# Swapping side chains on a nanobody against a phage XkdN-like protein

The target is a phage XkdN-like protein from Enterococcaceae.

Target sequence: MNIKSFMMEVVGDTKEVKLDRFEEPFVIEAISETENDRLKKVHTTKRRSKAGNTVKDLDTDKYGDALLARCVKTPDLQDAELQGYYKTEGSATDTLKAMLLAGEYANLTKEVLELNGFNESEDELKEEVKD

Starting nanobody, numbered sequentially along the chain: QVQLVESGGGSVQAGGSLRLSCAASGKTSSIRTLGWFRQAPGKEREGVAALIRFMDVTYYADSVKGRFTVSLDNAKNTVYLQMNSLKPEDTALYYCAASELYPFNLEGLEENAYWGQGTQVTVSA

Predicted complex (target, then binder):
């Protein structure tokens, strides 16, 4: 076993997503599990249950918004002119939400999650083939 | 093209438990989000719980957090709702919902879902 063969820089795939209202495609990218875990942790609260145990509550709305915004490479959601146009200064997530129709947001989310590998399991592929 | 069939409903006294099942069949490979909604007589349908496949992400209505658990058996294409500490207010027709999209809240799932026929849950005082 050559351990150095597992020493690779993490470079996520990219994909163009054409939304018809925009002349240029969006470009999305995959992220590492380290970055995904960081996003989950940022949007997780810890509290004590009535029994005294520590409970972790993930705010799934904010996590989903953050994941999507983090994976948009183009347009640059941090661009001050873009944020000024949508009146969402300081927030990439608010900027993206202001730019898109609800269906466009849902479509872009689907594309991001599928680029990051959240789309099918081996067991589901076997089930479908057996039909 | 995808069929959702709920089961496991019934009558139980307050404080009891029930486990609902929803079996998905047909072209299930496109399903990304599965969840549960309920409608009591004279009320609007409301979301209960959902999970996003392959992401290990679940979410719940505040009224059921800590009492209800949603889970999925991918091999059987079956989503479950374990309902504990049931209250008369939980009495409703419970619907399975599925979507090809990834809504991260119950409102988004409701707007993008297709539905089963429902199974009745009745909780007596």
């Amino acid at each position: 076993m050559n351990i150095k063969s597992f020493m690779m820089e993490v470079v996520g795939d990219t994909k163009e997503v054409k939304l018809d209202r925009f002349e240029e495609p969006f470009v999305i990218e995959a992220i590492s599990e380290t970055e995904n875990d960081r996003l989950k942790k940022v949007h997780t609260t810890k509290r004590r249950s009535k029994a005294g145990n520590t409970v972790k509550d993930l705010d799934t709305d904010k996590y989903g918004d953050a994941l999507l915004a983090r994976c948009v490479k183009t347009p640059d959601l941090q661009d001050a002119e873009l944020q000024g146009y949508y009146k969402t200064e300081g927030s990439a997530t608010d900027t993206l939400k202001a730019m898109l129709l609800a269906g466009e947001y849902a479509n872009l989310t689907k594309e991001v999650l599928e680029l990051n590998g959240f789309n099918e399991s081996e067991d589901e592929l076997k089930e479908e083939v057996k039909d | 093209q995808v069929q959702l069939v709920e089961s496991g409903g019934g009558s139980v006294q307050a404080g009891g438990s029930l486990r609902l099942s929803c079996a998905a069949s047909g072209k299930t490979s496109s399903i990304r989000t599965l969840g549960w909604f309920r409608q009591a007589p004279g009320k609007e349908r409301e979301g209960v719980a959902a999970l996003i496949r392959f992401m290990d992400v679940t979410y719940y209505a505040d009224s059921v957090k800590g009492r209800f658990t949603v889970s999925l058996d991918n091999a059987k294409n079956t989503v479950y709702l374990q309902m504990n500490s049931l209250k008369p207010e939980d009495t409703a027709l419970y619907y399975c919902a599925a979507s090809e999209l990834y809504p991260f809240n119950l409102e988004g799932l409701e707007e993008n879902a297709y539905w089963g026929q429902g199974t009745q849950v009745t909780v007596s005082a």

All structures and binding effects described here are computed predictions, not measurements.

## Trial 1: S29→K + F54→M

For binding the target, S29→K + F54→M is predicted to leave the binder on par with the running best, the starting design. In CDR1, S29 has no lasting contact, and lysine only grazes target E124. In CDR2, F54 rests against the target loop of F118, N119 and E120, while methionine keeps just F118. An aromatic ring appears dispensable here, but neither swap is kept.

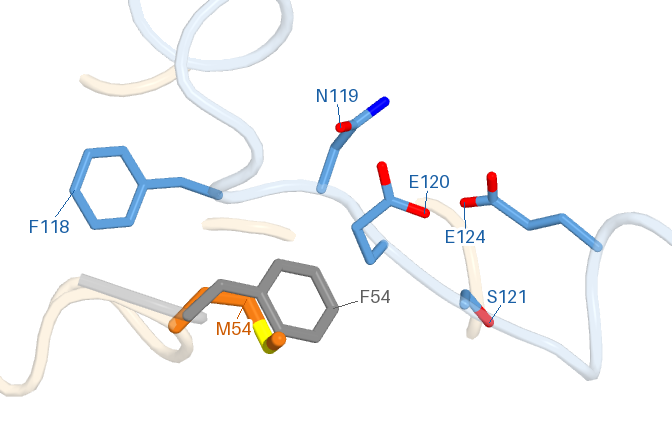
F54→M beside target F118, N119 and E120, with the old side chain gray, the new one orange and target residues blue. Dashes in these pictures mark polar contacts in a single prediction; the description keeps to bonds found in a majority of the models.

## Trial 2: F104→T

In this binder, F104→T sharply reduces predicted binding. F104, in CDR3, nestles against target T60, Y63, G64 and L113, and its backbone hydrogen-bonds to T60. The threonine variant has no reliable placement on the target, probably because a small polar side chain cannot cover this helical surface. F104 stays.

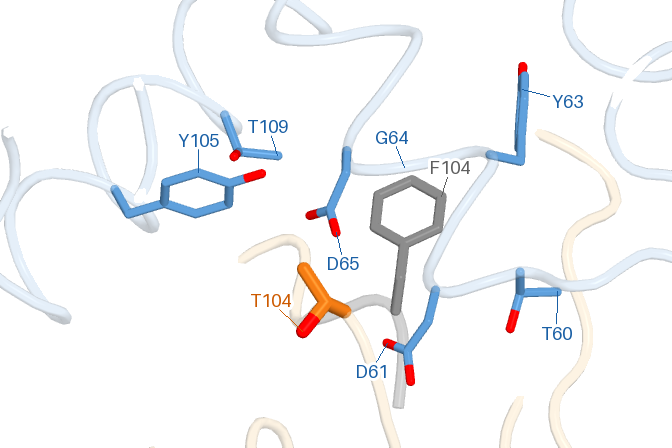
F104→T overlaid on the earlier pose, near target T60, Y63 and G64.

## Trial 3: V57→D

In silico, V57→D should greatly lower affinity for the target. V57, in CDR2, leans on target T60, whereas the aspartate variant yields no convincing complex. A likely reason is that pressing a carboxylate against this spot strips away its water without supplying a partner for the charge. The swap is dropped.

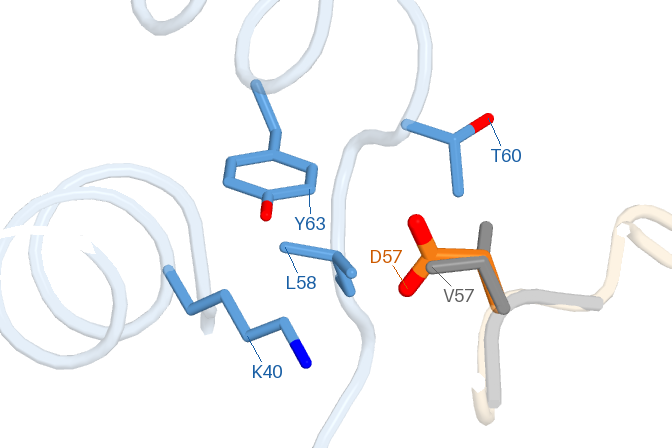
V57→D overlaid on the earlier pose, near target K40, L58, T60 and Y63.

## Trial 4: R32→K + F54→K

Against the target, the R32→K + F54→K form is expected to perform about as well as the running best. R32, in CDR1, forms a salt bridge with target E114 and touches N119, while lysine merely brushes N119 and E120. At binder position 54, lysine retains the contacts with target F118 and E120 but loses N119. Its long hydrocarbon stem may stand in for the ring, and the salt bridge looks expendable. The running best is unchanged.

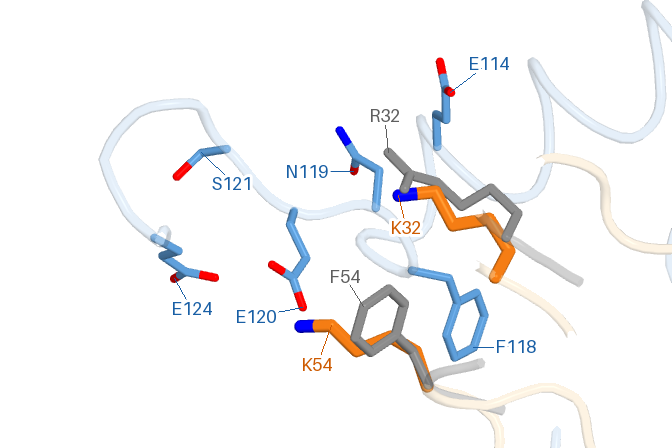
R32→K and F54→K, with target E114, F118, N119 and E120.

## Trial 5: Y59→H + F104→Y

In terms of predicted binding, Y59→H + F104→Y makes the binder far inferior to the running best. Both Y59, in CDR2, and F104 originally contact target T60, and the variant cannot be placed with confidence. An added hydroxyl may crowd position 104, or histidine may cover T60 poorly, but the pair does not separate these possibilities. Both swaps are discarded.

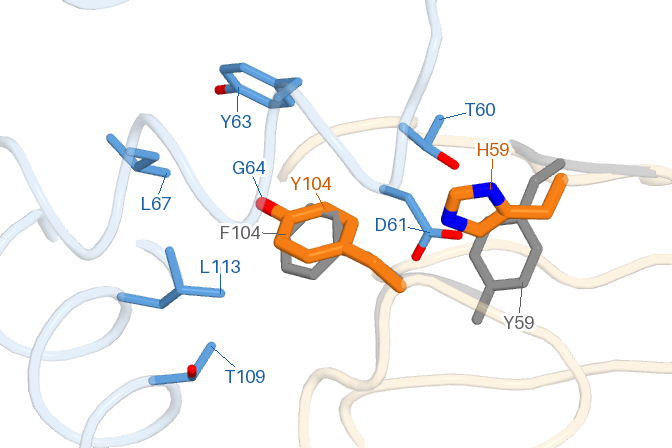
Y59→H and F104→Y overlaid on the earlier pose, near target T60, Y63, G64 and L113.

## Trial 6: Y102→G

Y102→G severely weakens modelled binding. This CDR3 tyrosine lies against target K110, L113 and E114 and hydrogen-bonds to the backbone of F118. With glycine, no dependable pose emerges. Removing the side chain plausibly takes away a link between the target's helix and loop while making CDR3 floppier. Y102 stays.

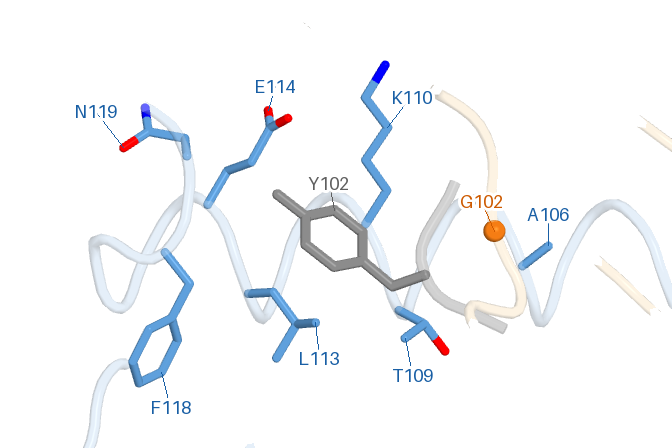
Y102→G overlaid on the earlier pose, near target K110, L113, E114 and F118.

## Trial 7: S29→R + E100→D

By computation, S29→R + E100→D should raise affinity. Where serine makes no steady contact, R29 just reaches target E127. In CDR3, E100 only skims target K110, but D100 is joined to it by a backbone hydrogen bond, and the binder's L101 now settles against K110 too.

The shorter acid may let CDR3 sit closer, and arginine may suit the target's acidic C-terminal stretch. Neither can claim the credit alone, and both enter the new running best.

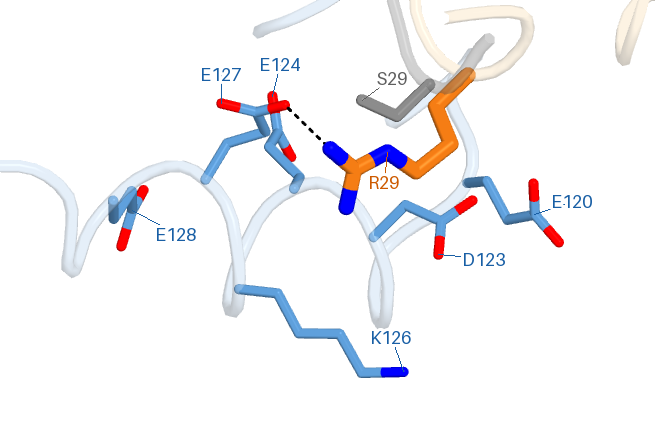
S29→R, with target E124, E127 and E128.

## Trial 8: M55→Q + V57→K

The M55→Q + V57→K form is predicted to perform far worse than the running best. In CDR2, M55 tucks against target Y63, L113 and F118, while V57 meets T60. The variant finds no credible binding position, suggesting that this largely hydrophobic patch disfavors the added polarity or charge. Neither swap is kept.

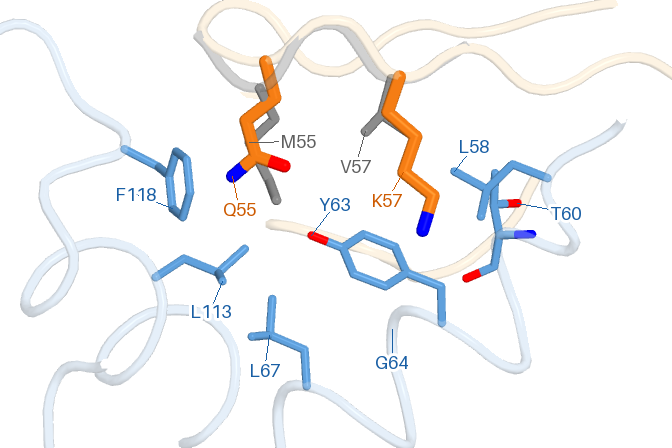
M55→Q and V57→K overlaid on the earlier pose, near target T60, Y63, L113 and F118.

## Trial 9: R32→K + Y59→R

For binding the target, R32→K + Y59→R is expected to leave the binder far behind the running best. Beforehand, R32 pairs with target E114 and Y59 rests on target T60. Afterward, the pose is too uncertain to read. Since R32→K is tolerated in trial 4, albeit in different company, suspicion falls on trading the ring at 59 for a flexible, charged chain. Both swaps are dropped.

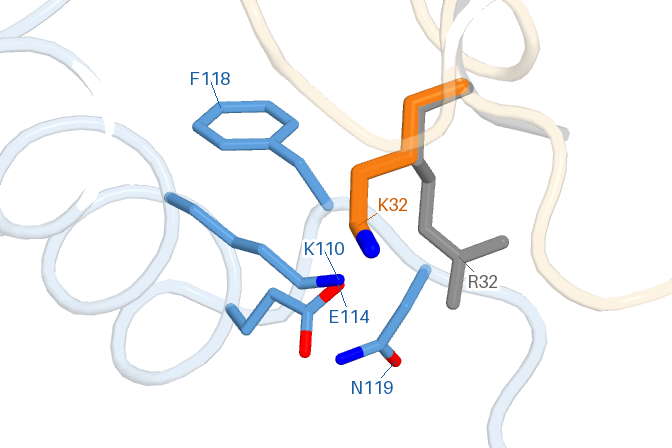
R32→K overlaid on the earlier pose, near target E114, F118 and N119.

## Trial 10: V57→I

In this binder, V57→I boosts predicted binding. Isoleucine keeps valine's contact with target T60 and also reaches Y63. It has the same branched, nonpolar character with an extra carbon, which probably fills spare room beside the target's ring. That fits the poor showing of the variants with a charge here. I57 joins the running best.

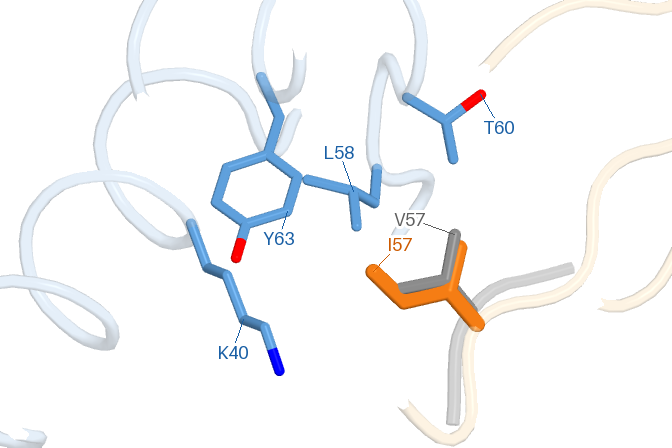
V57→I, with target T60 and Y63.

## Trial 11: F54→G

In silico, F54→G should lower affinity. Phenylalanine spans target F118, N119 and E120, but glycine hardly meets F118, and the binder shifts. Its R32 switches salt-bridge partners from target E114 to E124, its R29 slides from E128 to E127, and its Y102 loses touch with E114.

With methionine and lysine tolerated earlier, position 54 seems to need enough bulk to brace against the target loop. F54 stays.

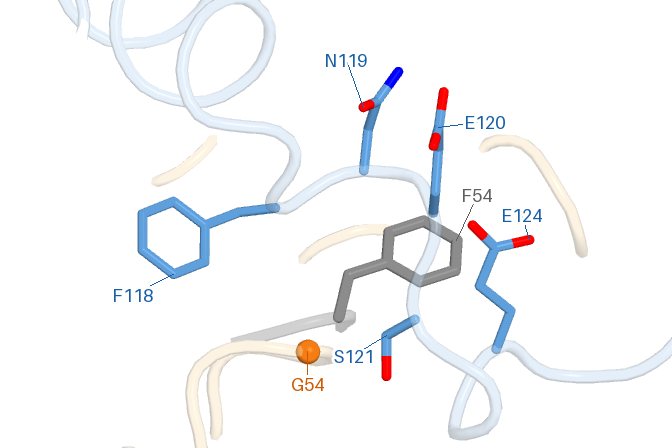
F54→G, with target F118, N119 and E120.

## Trial 12: S30→R + P103→F

Against the target, the S30→R + P103→F form is predicted to outperform the running best. In CDR1, S30 has no stable contact, and arginine only grazes target E120. In CDR3, neither proline nor phenylalanine at 103 touches the target consistently, and the binder's Y102 loses its contact with target E114.

These contacts do not explain the gain, though longer-range charge attraction or altered loop flexibility might contribute. Both swaps carry forward.

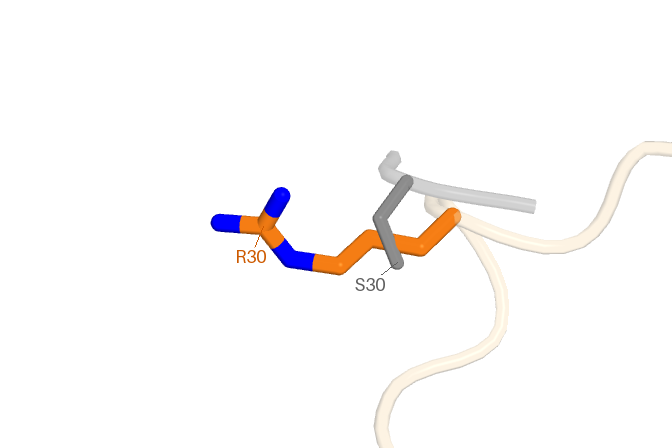
S30→R, with no target residue near enough to be drawn.

## Trial 13: Y59→K

In terms of modelled binding, Y59→K makes the binder far inferior to the running best. Tyrosine sits against target T60, which lysine scarcely reaches. Elsewhere, binder L101 comes away from target K110, and binder F104 loses a backbone-to-backbone hydrogen bond with target D61.

This single swap suggests that the ring helps seat CDR3 as well, consistent with the earlier pairs containing histidine or arginine here. Y59 stays.

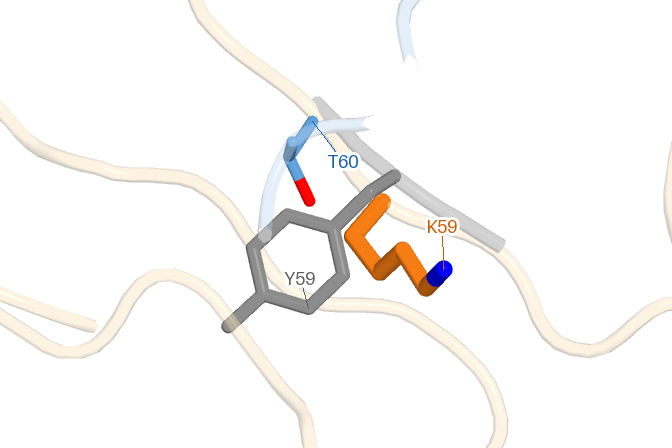
Y59→K beside target T60.

## Trial 14: R29→K + M55→L

R29→K + M55→L reduces computed binding. R29 touches target E128, while lysine contacts E120, E124 and E128 and adds a backbone hydrogen bond to E128. Leucine at 55 meets target L113 and F118, as methionine does. The binder's R32 loses its salt bridge with target E114, but trial 4 tolerates that loss.

The contacts thus offer no clear explanation, and either swap could be responsible. Neither is kept.

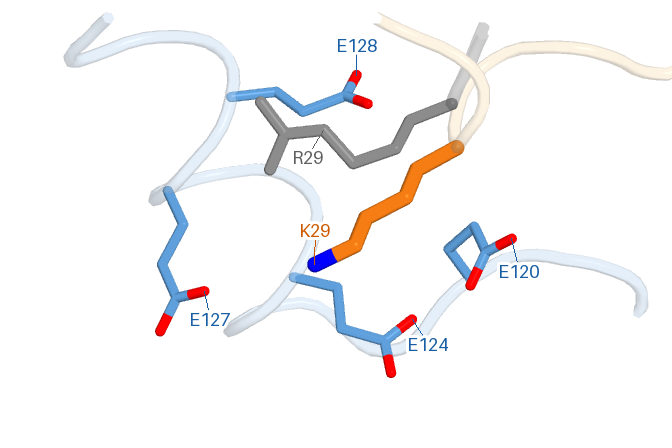
R29→K, with target E120, E124 and E128.

## Trial 15: R32→H

By computation, R32→H should raise affinity for the target. Histidine gives up the salt bridge with target E114 and only brushes E114, F118 and N119. The gains appear elsewhere in CDR1: K27 meets target E128, T28 makes a backbone hydrogen bond to that same glutamate, and R29 forms a salt bridge with target E124.

A side chain shorter than arginine or lysine may let the loop settle against the acidic helix. H32 is kept.

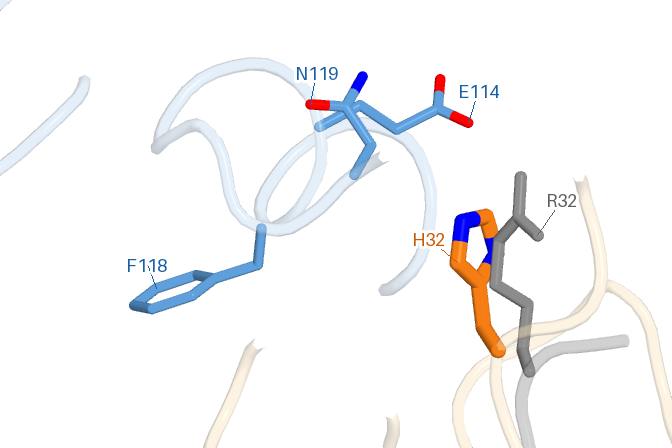
R32→H, with target E114, F118 and N119.

## S29→R + S30→R + R32→H + V57→I + E100→D + P103→F

The best design overall combines these swaps and is predicted to bind far better than the start, with a confidently modelled interface.

Final sequence: QVQLVESGGGSVQAGGSLRLSCAASGKTRRIHTLGWFRQAPGKEREGVAALIRFMDITYYADSVKGRFTVSLDNAKNTVYLQMNSLKPEDTALYYCAASDLYFFNLEGLEENAYWGQGTQVTVSA

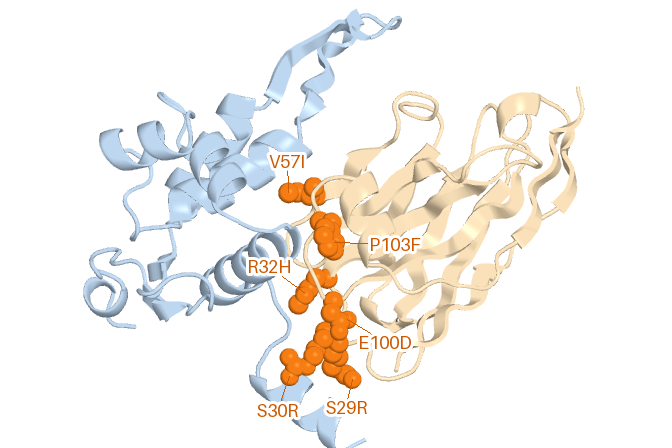
The final complex, with the target pale blue, the binder pale orange and side chains that differ from the start as orange spheres.

## What this target wants from a binder

The predictions favor a hydrophobic, aromatic core. Binder F104 covers target T60, Y63, G64 and L113, binder Y102 links target K110 and L113 to F118, and binder Y59 rests on target T60. The single swaps F104→T, Y102→G and Y59→K each cost a great deal of predicted binding.

In CDR2, the models prefer isoleucine at 57 and a sizeable side chain at 54, which need not be aromatic. Methionine is the safest choice at 55, although its replacements come only in pairs. In the final CDR3, D100 accompanies L101's contact with target K110, F103 touches target A106, and the unvaried N105 hydrogen-bonds to target D61.

At the edge, the predictions favor a positively charged CDR1 facing target E120, E124 and E128, with arginines at 29 and 30, each introduced alongside another swap. At 32, they prefer compact histidine even at the price of a salt bridge. They argue against charge at 57, glycine at 54 and giving up the core's aromatic rings.